# Fitting a minibinder to ribonuclease HII

The site on ribonuclease HII from Hyphomicrobiales poses a mixed chemical problem. A strand offers backbone hydrogen bonds, while neighbouring helices present nonpolar side chains among charged ones. A partner must complement this surface and make up for the water it displaces.

Target sequence: MVRTRPDSPLLFEIVQRPDFSFETSAEAEGLWPVAGMDEAGRGPLAGPVVAAAVVLDPDNIPAGLDDSKRLNHAQREALFETILHSARAVAVSSVCAESIDTTDIRKASLEAMRRSVCGLSVRPKLALADGRDVPPGLPCLGRALVKGDQRSQSIAAASIVAKVIRDRMMMDCGRRHMHYGFEIHMGYATVRHRSAIVAHGPVQRLHRISFAPFRTADSDA

Starting minibinder, 65 residues: MRFDFVLDLFLFLLFLSGQSHTISIYIDDKRFRFASIDDDGSESVLHFDDDDDDEKRRFFFRKIR

The predicted pose of the binder on its target:
Amino acid sequence: MVRTRPDSPLLFEIVQRPDFSFETSAEAEGLWPVAGMDEAGRGPLAGPVVAAAVVLDPDNIPAGLDDSKRLNHAQREALFETILHSARAVAVSSVCAESIDTTDIRKASLEAMRRSVCGLSVRPKLALADGRDVPPGLPCLGRALVKGDQRSQSIAAASIVAKVIRDRMMMDCGRRHMHYGFEIHMGYATVRHRSAIVAHGPVQRLHRISFAPFRTADSDA
Amino acid sequence: MRFDFVLDLFLFLLFLSGQSHTISIYIDDKRFRFASIDDDGSESVLHFDDDDDDEKRRFFFRKIR
Repeated sequence: MVRTRPDSPLLFEIVQRPDFSFETSAEAEGLWPVAGMDEAGRGPLAGPVVAAAVVLDPDNIPAGLDDSKRLNHAQREALFETILHSARAVAVSSVCAESIDTTDIRKASLEAMRRSVCGLSVRPKLALADGRDVPPGLPCLGRALVKGDQRSQSIAAASIVAKVIRDRMMMDCGRRHMHYGFEIHMGYATVRHRSAIVAHGPVQRLHRISFAPFRTADSDA
Repeated sequence: MRFDFVLDLFLFLLFLSGQSHTISIYIDDKRFRFASIDDDGSESVLHFDDDDDDEKRRFFFRKIR
């Protein structure tokens, strides 16, 4: 028995893409400018969690914004460049592995998003967060939007910026630590990554030693 | 020097520190400024002046602390 919808292939699916309706509605409420925020890198065994905040220019919204996970590498890179040249403001925050280990990944993700909004050169009146949680301590009103990167163009732009920046950071990691495959798996727990950890140990300040598969004894560092 | 290459170099230098960073990207009429603040409040700034002519692009890095 197939656990998914086995008859779904007989029906075509209309792809839902993000639009600007949440931002337009917020403007009508007097909540303008609007920022979108999202993070990348909650799941990996290594590297930072990265968040971005973006204030789009409504007269110059890049075509093709979507959830970063629905885009291929070339599309994300092209949109990243377009976002940087067309947006009113962009900020990015990374929370390093050591800070993740002293708190937890959920708190680190929210903190990265908060810092990204705080780093915007244009102060928003409303920040739209991907997911269920609004970061505490925002300098403005916050609203959470479940699957917001598929619904809000501002959140979609933030998802692309966060993903591209984190991926570039992990490629740099791969150049410095050539035995782990960071440039391929971006820190995720692939067979290659886990095997490299067994053979060479965790990389201090890069691997998230609080995450389940690591030896937690400090003497191993 | 291309804008994306300059940004990559900036990210590489910041990531090398192994610390948390917040990077503000300031966009003002063909000028880009990347300002980074680390956990202890130390600021690093990269100025990139992207004129209409690629041969006149200028870039300037400064650590402020």

All structures and binding effects here are model predictions, and experiments might show otherwise.

At the outset, the binder's first strand pairs with target Val90, Val92 and Ser94, and its first helix lies across the target's helices. Each round mutates the best binder so far, called the template.

## 1. Leucine 16 to valine

Binder Leu16, in the first helix, rests against target Arg176. The predicted effect of valine on binding is neutral, and the template stays. Val16 only grazes the arginine, suggesting that close packing here contributes little.

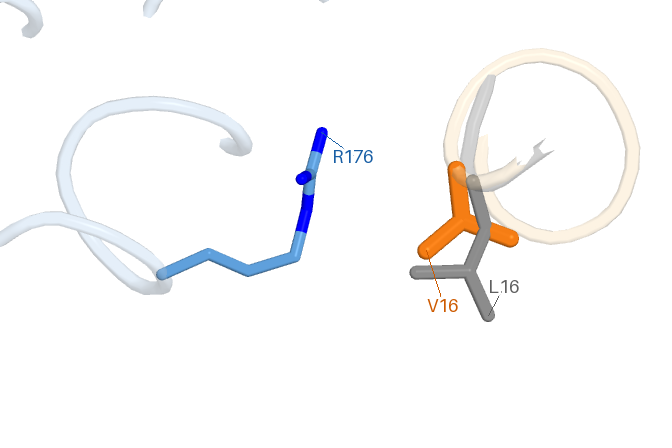
Leucine 16 to valine beside target Arg176, with the old side chain gray, the new one orange and the target blue. Each close-up shows one of several predicted models, with close polar atoms joined by dashes; the discussion ignores those that don't recur across predictions.

## 2. Phenylalanine 12 to glutamate, leucine 16 to proline

Both helix residues lie against target Arg176, and Phe12 also touches target Asp172. Should these mutations be adopted, the target is expected to be held more tightly, so both enter the template.

Pro16 keeps the arginine contact, and Glu12 forms a backbone hydrogen bond with that residue, although its charge sits near the like charge of Asp172. Elsewhere, binder Phe32 meets target Leu84. The new contacts may outweigh the repulsion, but neither mutation can be credited alone.

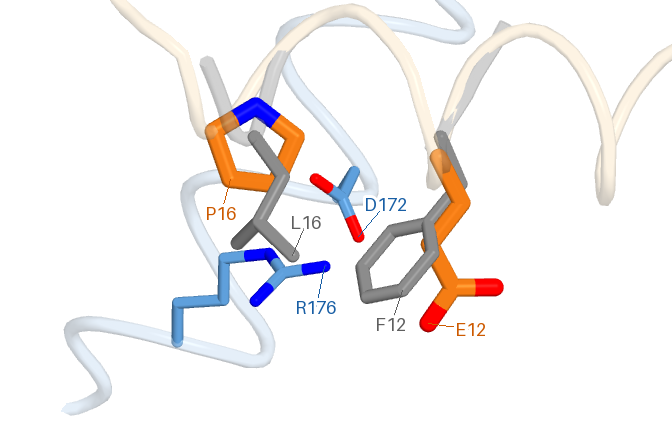
Phenylalanine 12 to glutamate and leucine 16 to proline, with target Asp172 and Arg176.

## 3. Isoleucine 25 to threonine

Ile25, in the first strand, pairs its backbone with target Val90 and packs against both Val90 and Leu84. With threonine in the binder, predicted affinity falls steeply, and the mutation is dropped. No reliable bound arrangement emerges. Threonine is also branched, so its smaller size and polar hydroxyl probably explain the mismatch with this nonpolar patch.

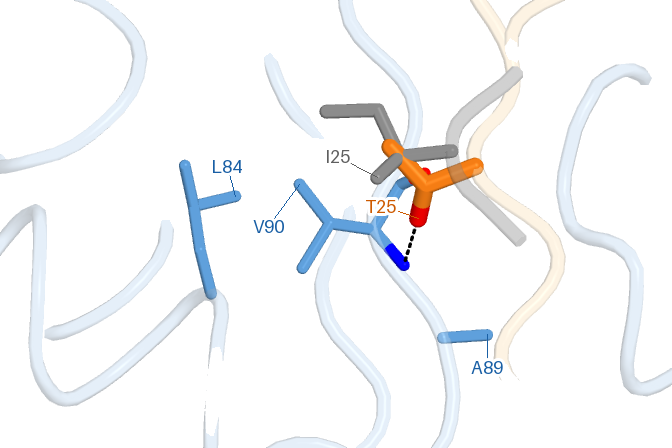
Isoleucine 25 to threonine, with target Leu84, Ala89 and Val90.

## 4. Aspartate 8 to glycine, histidine 21 to phenylalanine

Helix residue Asp8 forms a salt bridge with target Arg168, while strand residue His21 pairs its backbone with target Ser94. Together the mutations weaken computed affinity, and the template stands.

Phe21 keeps the pairing and adds packing against target Ser94 and Met169, whereas Gly8 has no lasting contact. The lost bridge or glycine's tendency to loosen helices could be responsible, though this round cannot separate the mutations.

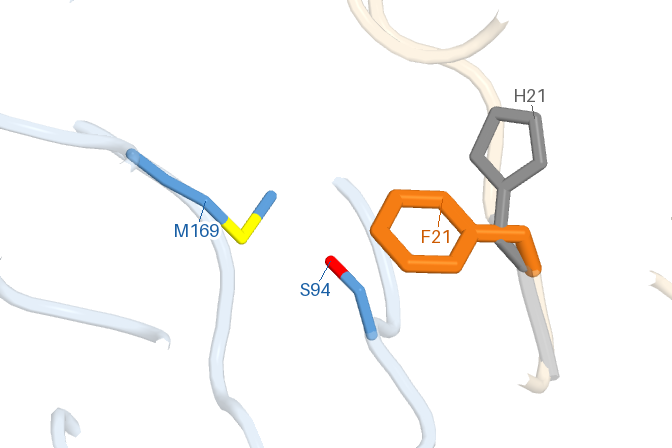
Histidine 21 to phenylalanine, with target Ser94 and Met169.

## 5. Serine 24 to threonine, aspartate 50 to glutamate

Strand residue Ser24 hydrogen-bonds to the backbone of target Gly119, and loop residue Asp50 scarcely reaches target His85. The model suggests that the pair enhances recognition, and both are carried forward.

Thr24 retains the bond while packing against target Gly119 and Ser121. Glu50 rests on His85 and hydrogen-bonds to it. Each adds a carbon while keeping its polar group, and either may improve the fit.

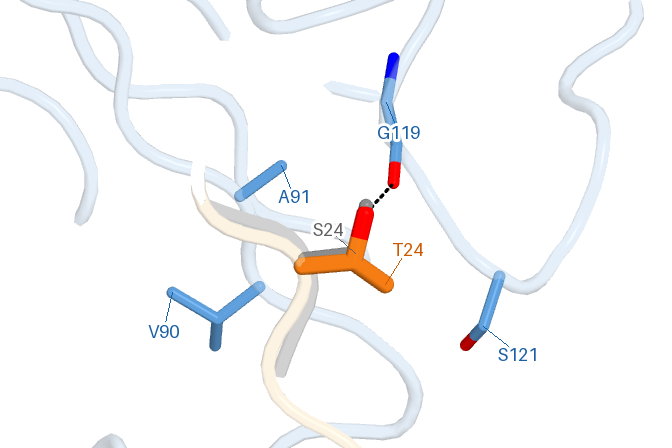
Serine 24 to threonine, with target Val90, Ala91, Gly119 and Ser121.

## 6. Phenylalanine 3 to valine

Phe3, at the start of the helix, leans on target Leu84. The computed binding outlook for valine is positive, and it joins the template.

Val3 touches target Leu84 and His85. Binder Arg2 gains a salt bridge to target Glu81, and binder Asp4 meets target Phe80, although the binder loses Asp8's bridge and Ile25's contact with Leu84. A smaller side chain may let this end of the helix settle better.

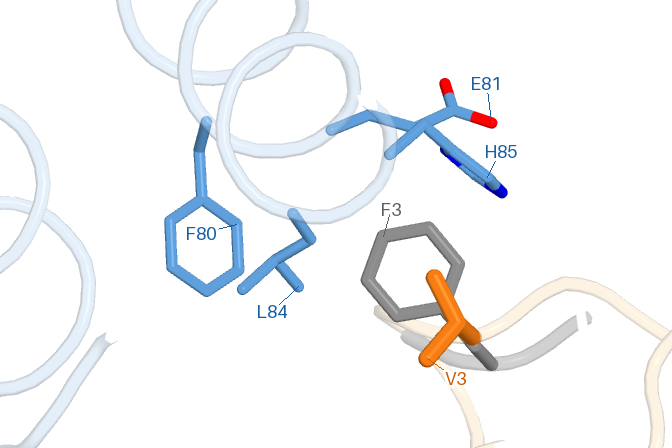
Phenylalanine 3 to valine, with target Phe80, Glu81, Leu84 and His85.

## 7. Arginine 2 to isoleucine, glycine 18 to asparagine

Both sit in loops, Arg2 bridging to target Glu81 and Gly18 brushing target Cys96 and Arg205. The predicted effect on binding is negative, so neither is kept.

Ile2 finds no steady partner and Asn18 makes only glancing contacts, though binder Asp8 regains its bridge. The cost may come from losing the positive charge or glycine's backbone freedom.

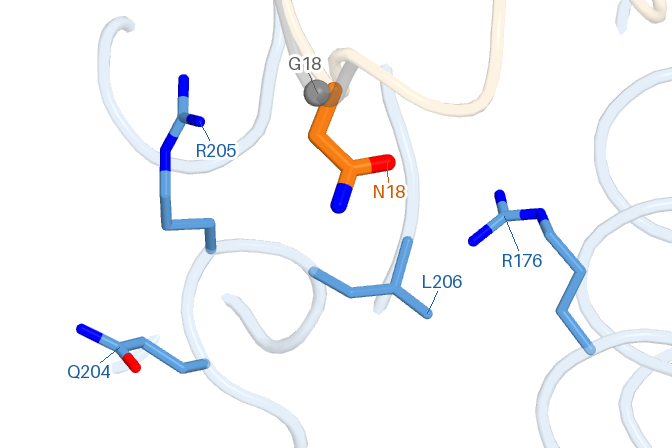
Glycine 18 to asparagine, with target Arg176, Gln204, Arg205 and Leu206.

## 8. Arginine 2 to lysine, isoleucine 23 to tyrosine

Arg2 pairs with target Glu81, and strand residue Ile23 shares backbone hydrogen bonding with target Val92. Should both mutations be adopted, the target is predicted to be held far more weakly, and the template stays.

The complex is too uncertain for contacts to be read. Since lysine preserves the charge, crowding by tyrosine in the paired strand is the likelier cause.

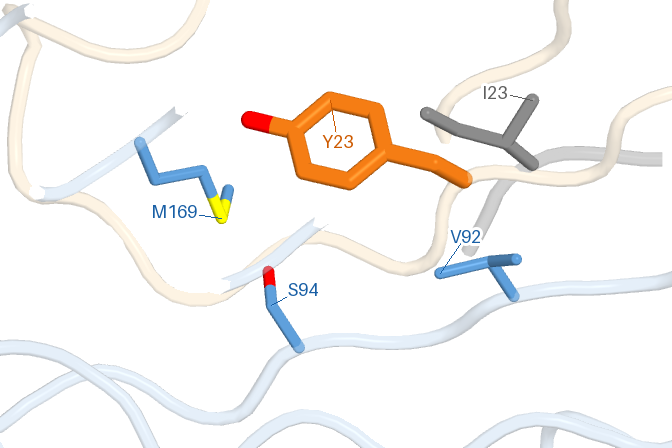
Isoleucine 23 to tyrosine, with target Val92, Ser94 and Met169.

## 9. Tyrosine 26 to lysine

Strand residue Tyr26 lies against target Ser121. When lysine replaces it, modelled affinity falls, and tyrosine stays.

Lys26 makes no persistent contact, and binder Thr24 also leaves Ser121. Contacts regained with target Arg168 and Leu84 apparently do not compensate. A rigid ring may cover this spot better than a flexible, charged chain.

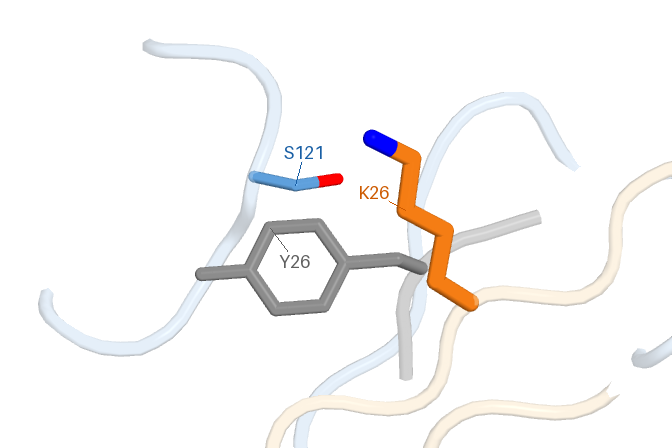
Tyrosine 26 to lysine, with target Ser121.

## 10. Histidine 21 to phenylalanine

His21, bonded through its backbone to target Ser94, now changes alone. The model suggests that phenylalanine enhances recognition, and the template takes it.

Phe21 keeps the strand pairing and packs against target Ser94 and Met169, while binder Ile27 reaches target Leu84. Methionine's polarizable sulfur plausibly suits the nonpolar ring. This points to Gly8 as the liability in round 4, although the template has since changed.

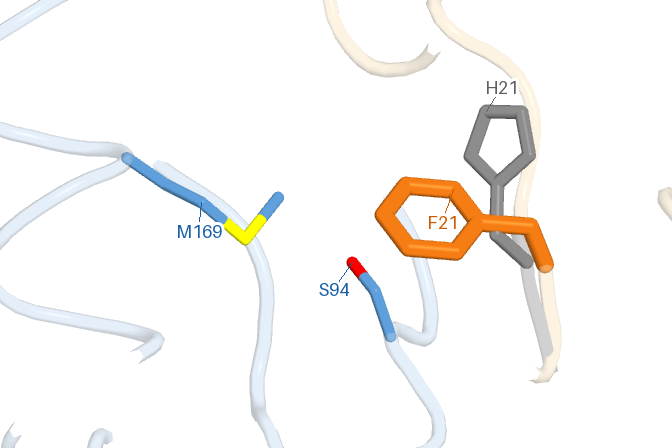
Histidine 21 to phenylalanine, with target Ser94 and Met169.

## 11. Threonine 24 to valine, aspartate 39 to arginine

Thr24 hydrogen-bonds to target Gly119 and touches Ser121, while loop residue Asp39 bridges to target Arg115. The computed outlook is strongly negative, and both mutations are discarded.

Val24 still touches Gly119 but loses the hydrogen bond and the Ser121 contact. Arg39 bridges to target Glu98 instead. Removing the hydroxyl, reversing the charge near Arg115, or both could explain the loss.

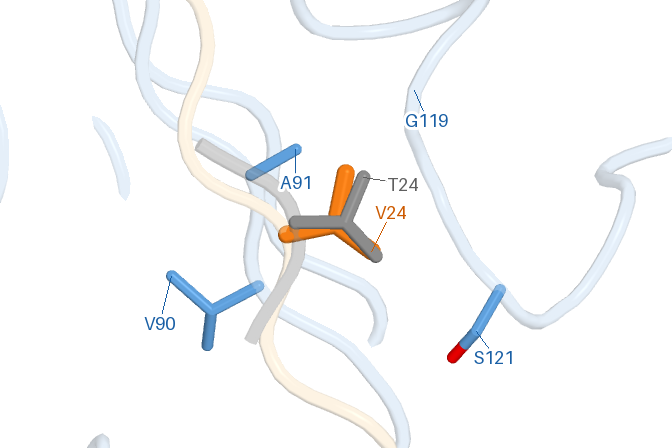
Threonine 24 to valine, with target Val90, Ala91, Gly119 and Ser121.

## 12. Arginine 2 to lysine

Arg2, the salt-bridge partner of target Glu81, now changes alone. The predicted effect on binding is neutral, and arginine stays. Lys2 hardly reaches Glu81, so that bridge seems dispensable. By inference, Tyr23 is the main cause of the large loss in round 8.

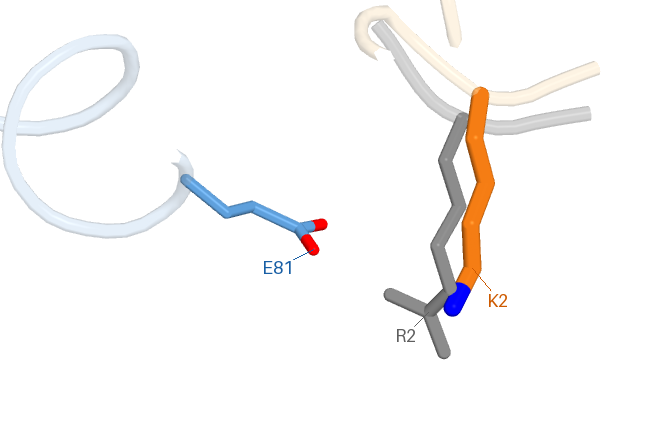
Arginine 2 to lysine, with target Glu81.

## 13. Glutamine 19 to isoleucine

Loop residue Gln19 skims target Cys96 and Arg205. With isoleucine, the target is expected to be held about equally tightly, and the template is unchanged. Ile19 makes the same faint contacts, as might be expected at the edge of an interface.

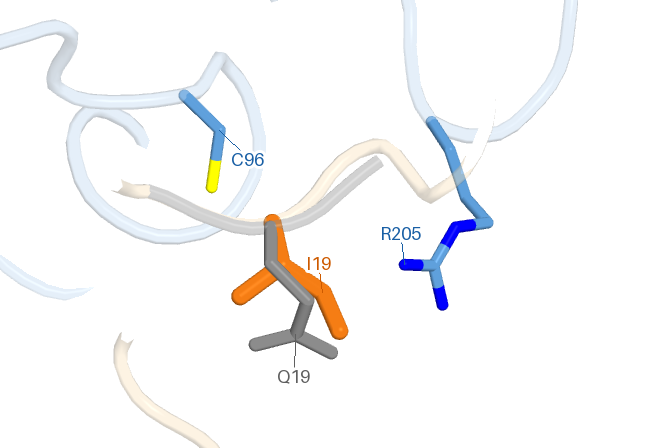
Glutamine 19 to isoleucine, with target Cys96 and Arg205.

## 14. Glutamine 19 to glutamate, threonine 22 to asparagine

Gln19 lies loosely by target Cys96 and Arg205, while strand residue Thr22 hydrogen-bonds to target Ser93. With both mutations, predicted affinity falls sharply, and neither is retained.

Glu19 gains a salt bridge to Arg205, but Asn22 loses the Ser93 bond, and binder Phe15, Pro16 and Gly18 also shed contacts. Asparagine suits strands less well than threonine, making position 22 the likelier cause, though it is not isolated.

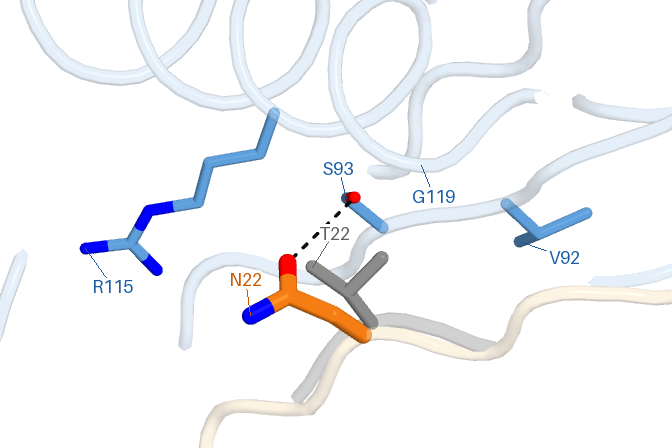
Threonine 22 to asparagine, with target Val92, Ser93, Arg115 and Gly119.

## 15. Tyrosine 26 to isoleucine, phenylalanine 32 to threonine

Tyr26 covers target Ser121, and Phe32, in the second strand, covers target Leu84 and His85. The pair greatly weakens modelled affinity and is set aside.

Ile26 still touches Ser121, but Thr32 has no stable contact, and binder Val3 shifts from Leu84 to His85. Uncovering Leu84 is a plausible cause, although losing the tyrosine ring may contribute.

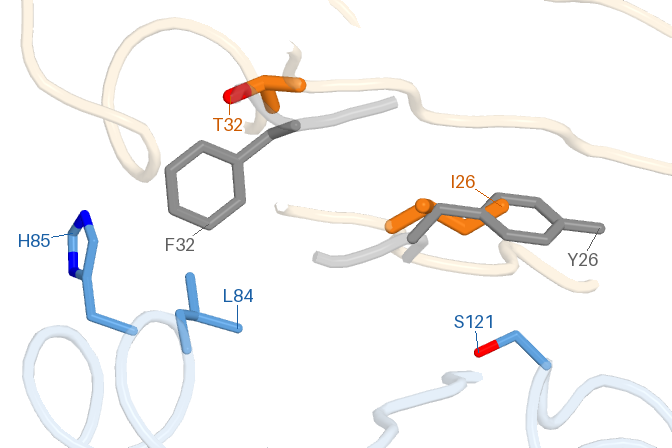
Phenylalanine 32 to threonine and tyrosine 26 to isoleucine, with target Leu84, His85 and Ser121.

## 16. Aspartate 4 to serine, phenylalanine 32 to tryptophan

Helix residue Asp4 touches target Phe80 and bridges to Arg168, close to the target's acidic Glu77 and Glu81. Phe32 rests on target Leu84 and His85. The model suggests that these mutations enhance recognition, and both enter the template.

Ser4 keeps the Phe80 contact and hydrogen-bonds to Glu81 and Arg168. Trp32 preserves the ring packing and adds a hydrogen bond to the backbone of Leu84. Relief of charge repulsion and the indole's bond may both help.

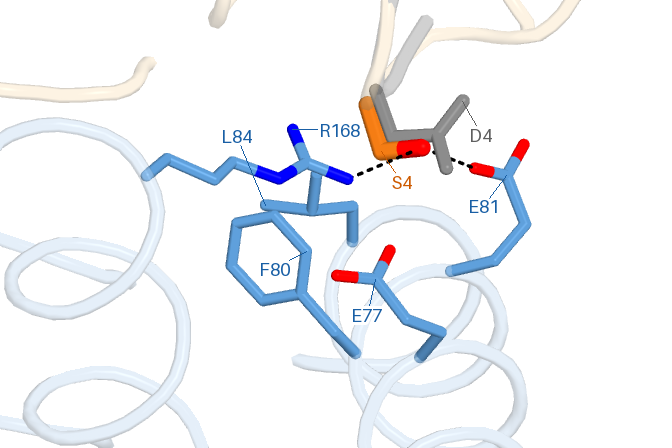
Aspartate 4 to serine, with target Glu77, Phe80, Glu81, Leu84 and Arg168.

## 17. Aspartate 8 to glycine, phenylalanine 15 to threonine

In the helix, Asp8 now simply rests against target Arg168, while Phe15 contacts target Pro48, Met169, Asp172 and Cys173. The computed outlook is neutral, and the template stands.

Both new residues make only slight contact, and the structure does not explain why so much lost packing costs so little. Gly8 may be better tolerated than in round 4 because there is no longer a bridge to lose.

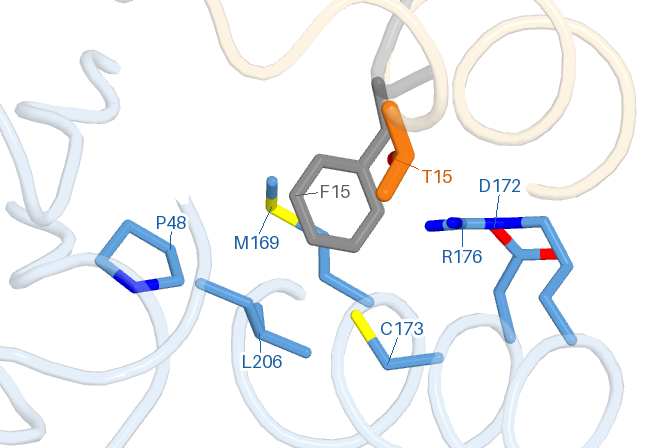
Phenylalanine 15 to threonine, with target Pro48, Met169, Asp172, Cys173, Arg176 and Leu206.

## 18. Phenylalanine 15 to lysine, threonine 24 to leucine

Phe15 occupies the patch around target Met169, and Thr24 hydrogen-bonds to target Gly119. The predicted effect on binding is negative, and neither mutation is kept.

Lys15 has no settled contact, and Leu24 touches Gly119 without the bond. Since threonine is tolerated at position 15, losing the ring seems an insufficient explanation. Lysine's charge or the missing hydroxyl at position 24 is more plausible.

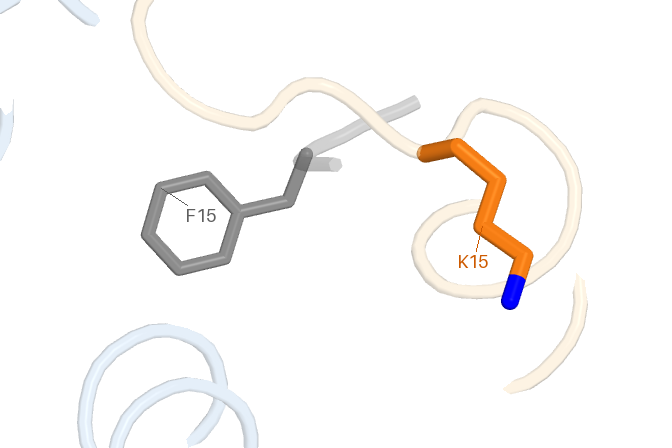
Phenylalanine 15 to lysine, with the old binder laid onto the new pose and no target residue near enough to draw.

## What the target asks of a binder

The best design is the template from round 16, predicted to bind far better than the start, with a confidently modelled interface. It carries Val3, Ser4, Glu12, Pro16, Phe21, Thr24, Trp32 and Glu50.

Final sequence: MRVSFVLDLFLELLFPSGQSFTITIYIDDKRWRFASIDDDGSESVLHFDEDDDDEKRRFFFRKIR

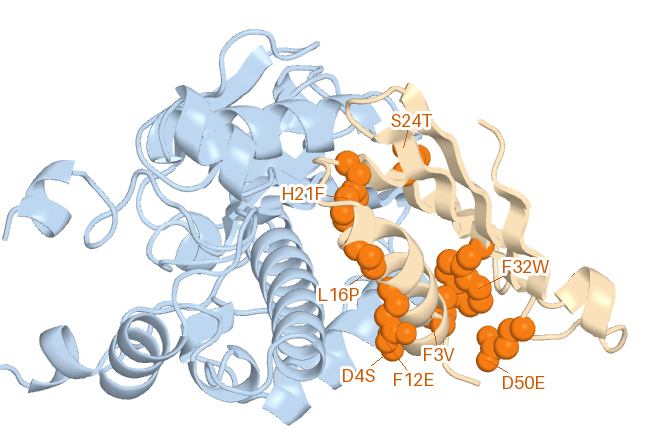
The final complex, with the target pale blue, the binder pale orange and side chains that differ from the start as orange spheres.

The predictions favor a binder strand paired with target Val90 to Ser94, with nonpolar and hydroxyl-bearing side chains alternating along it. Single mutations support Phe21 against target Met169, Ile25 against target Leu84 and Val90, and Tyr26 over target Ser121. Paired mutations suggest, less directly, keeping Ile23 and the threonines at 22 and 24, which bond to target Ser93 and Gly119.

Around target Leu84, the predictions favor compact Val3 and an aromatic residue at binder position 32, accompanied by a small, neutral hydrogen-bonding residue at 4. Binder Asp39 and Glu50 complement target Arg115 and His85, though their separate value is untested. Binder positions 2, 15, 16 and 19 tolerate some substitution.

The changes to avoid, by these predictions, are a small polar residue at 25, lysine at 26 and, probably, a bulky ring at 23, loss of the hydroxyls at 22 and 24, or loss of the ring at 32. New salt bridges from the loops do not rescue the variants in which the strand's side chains lose their hydrogen bonds.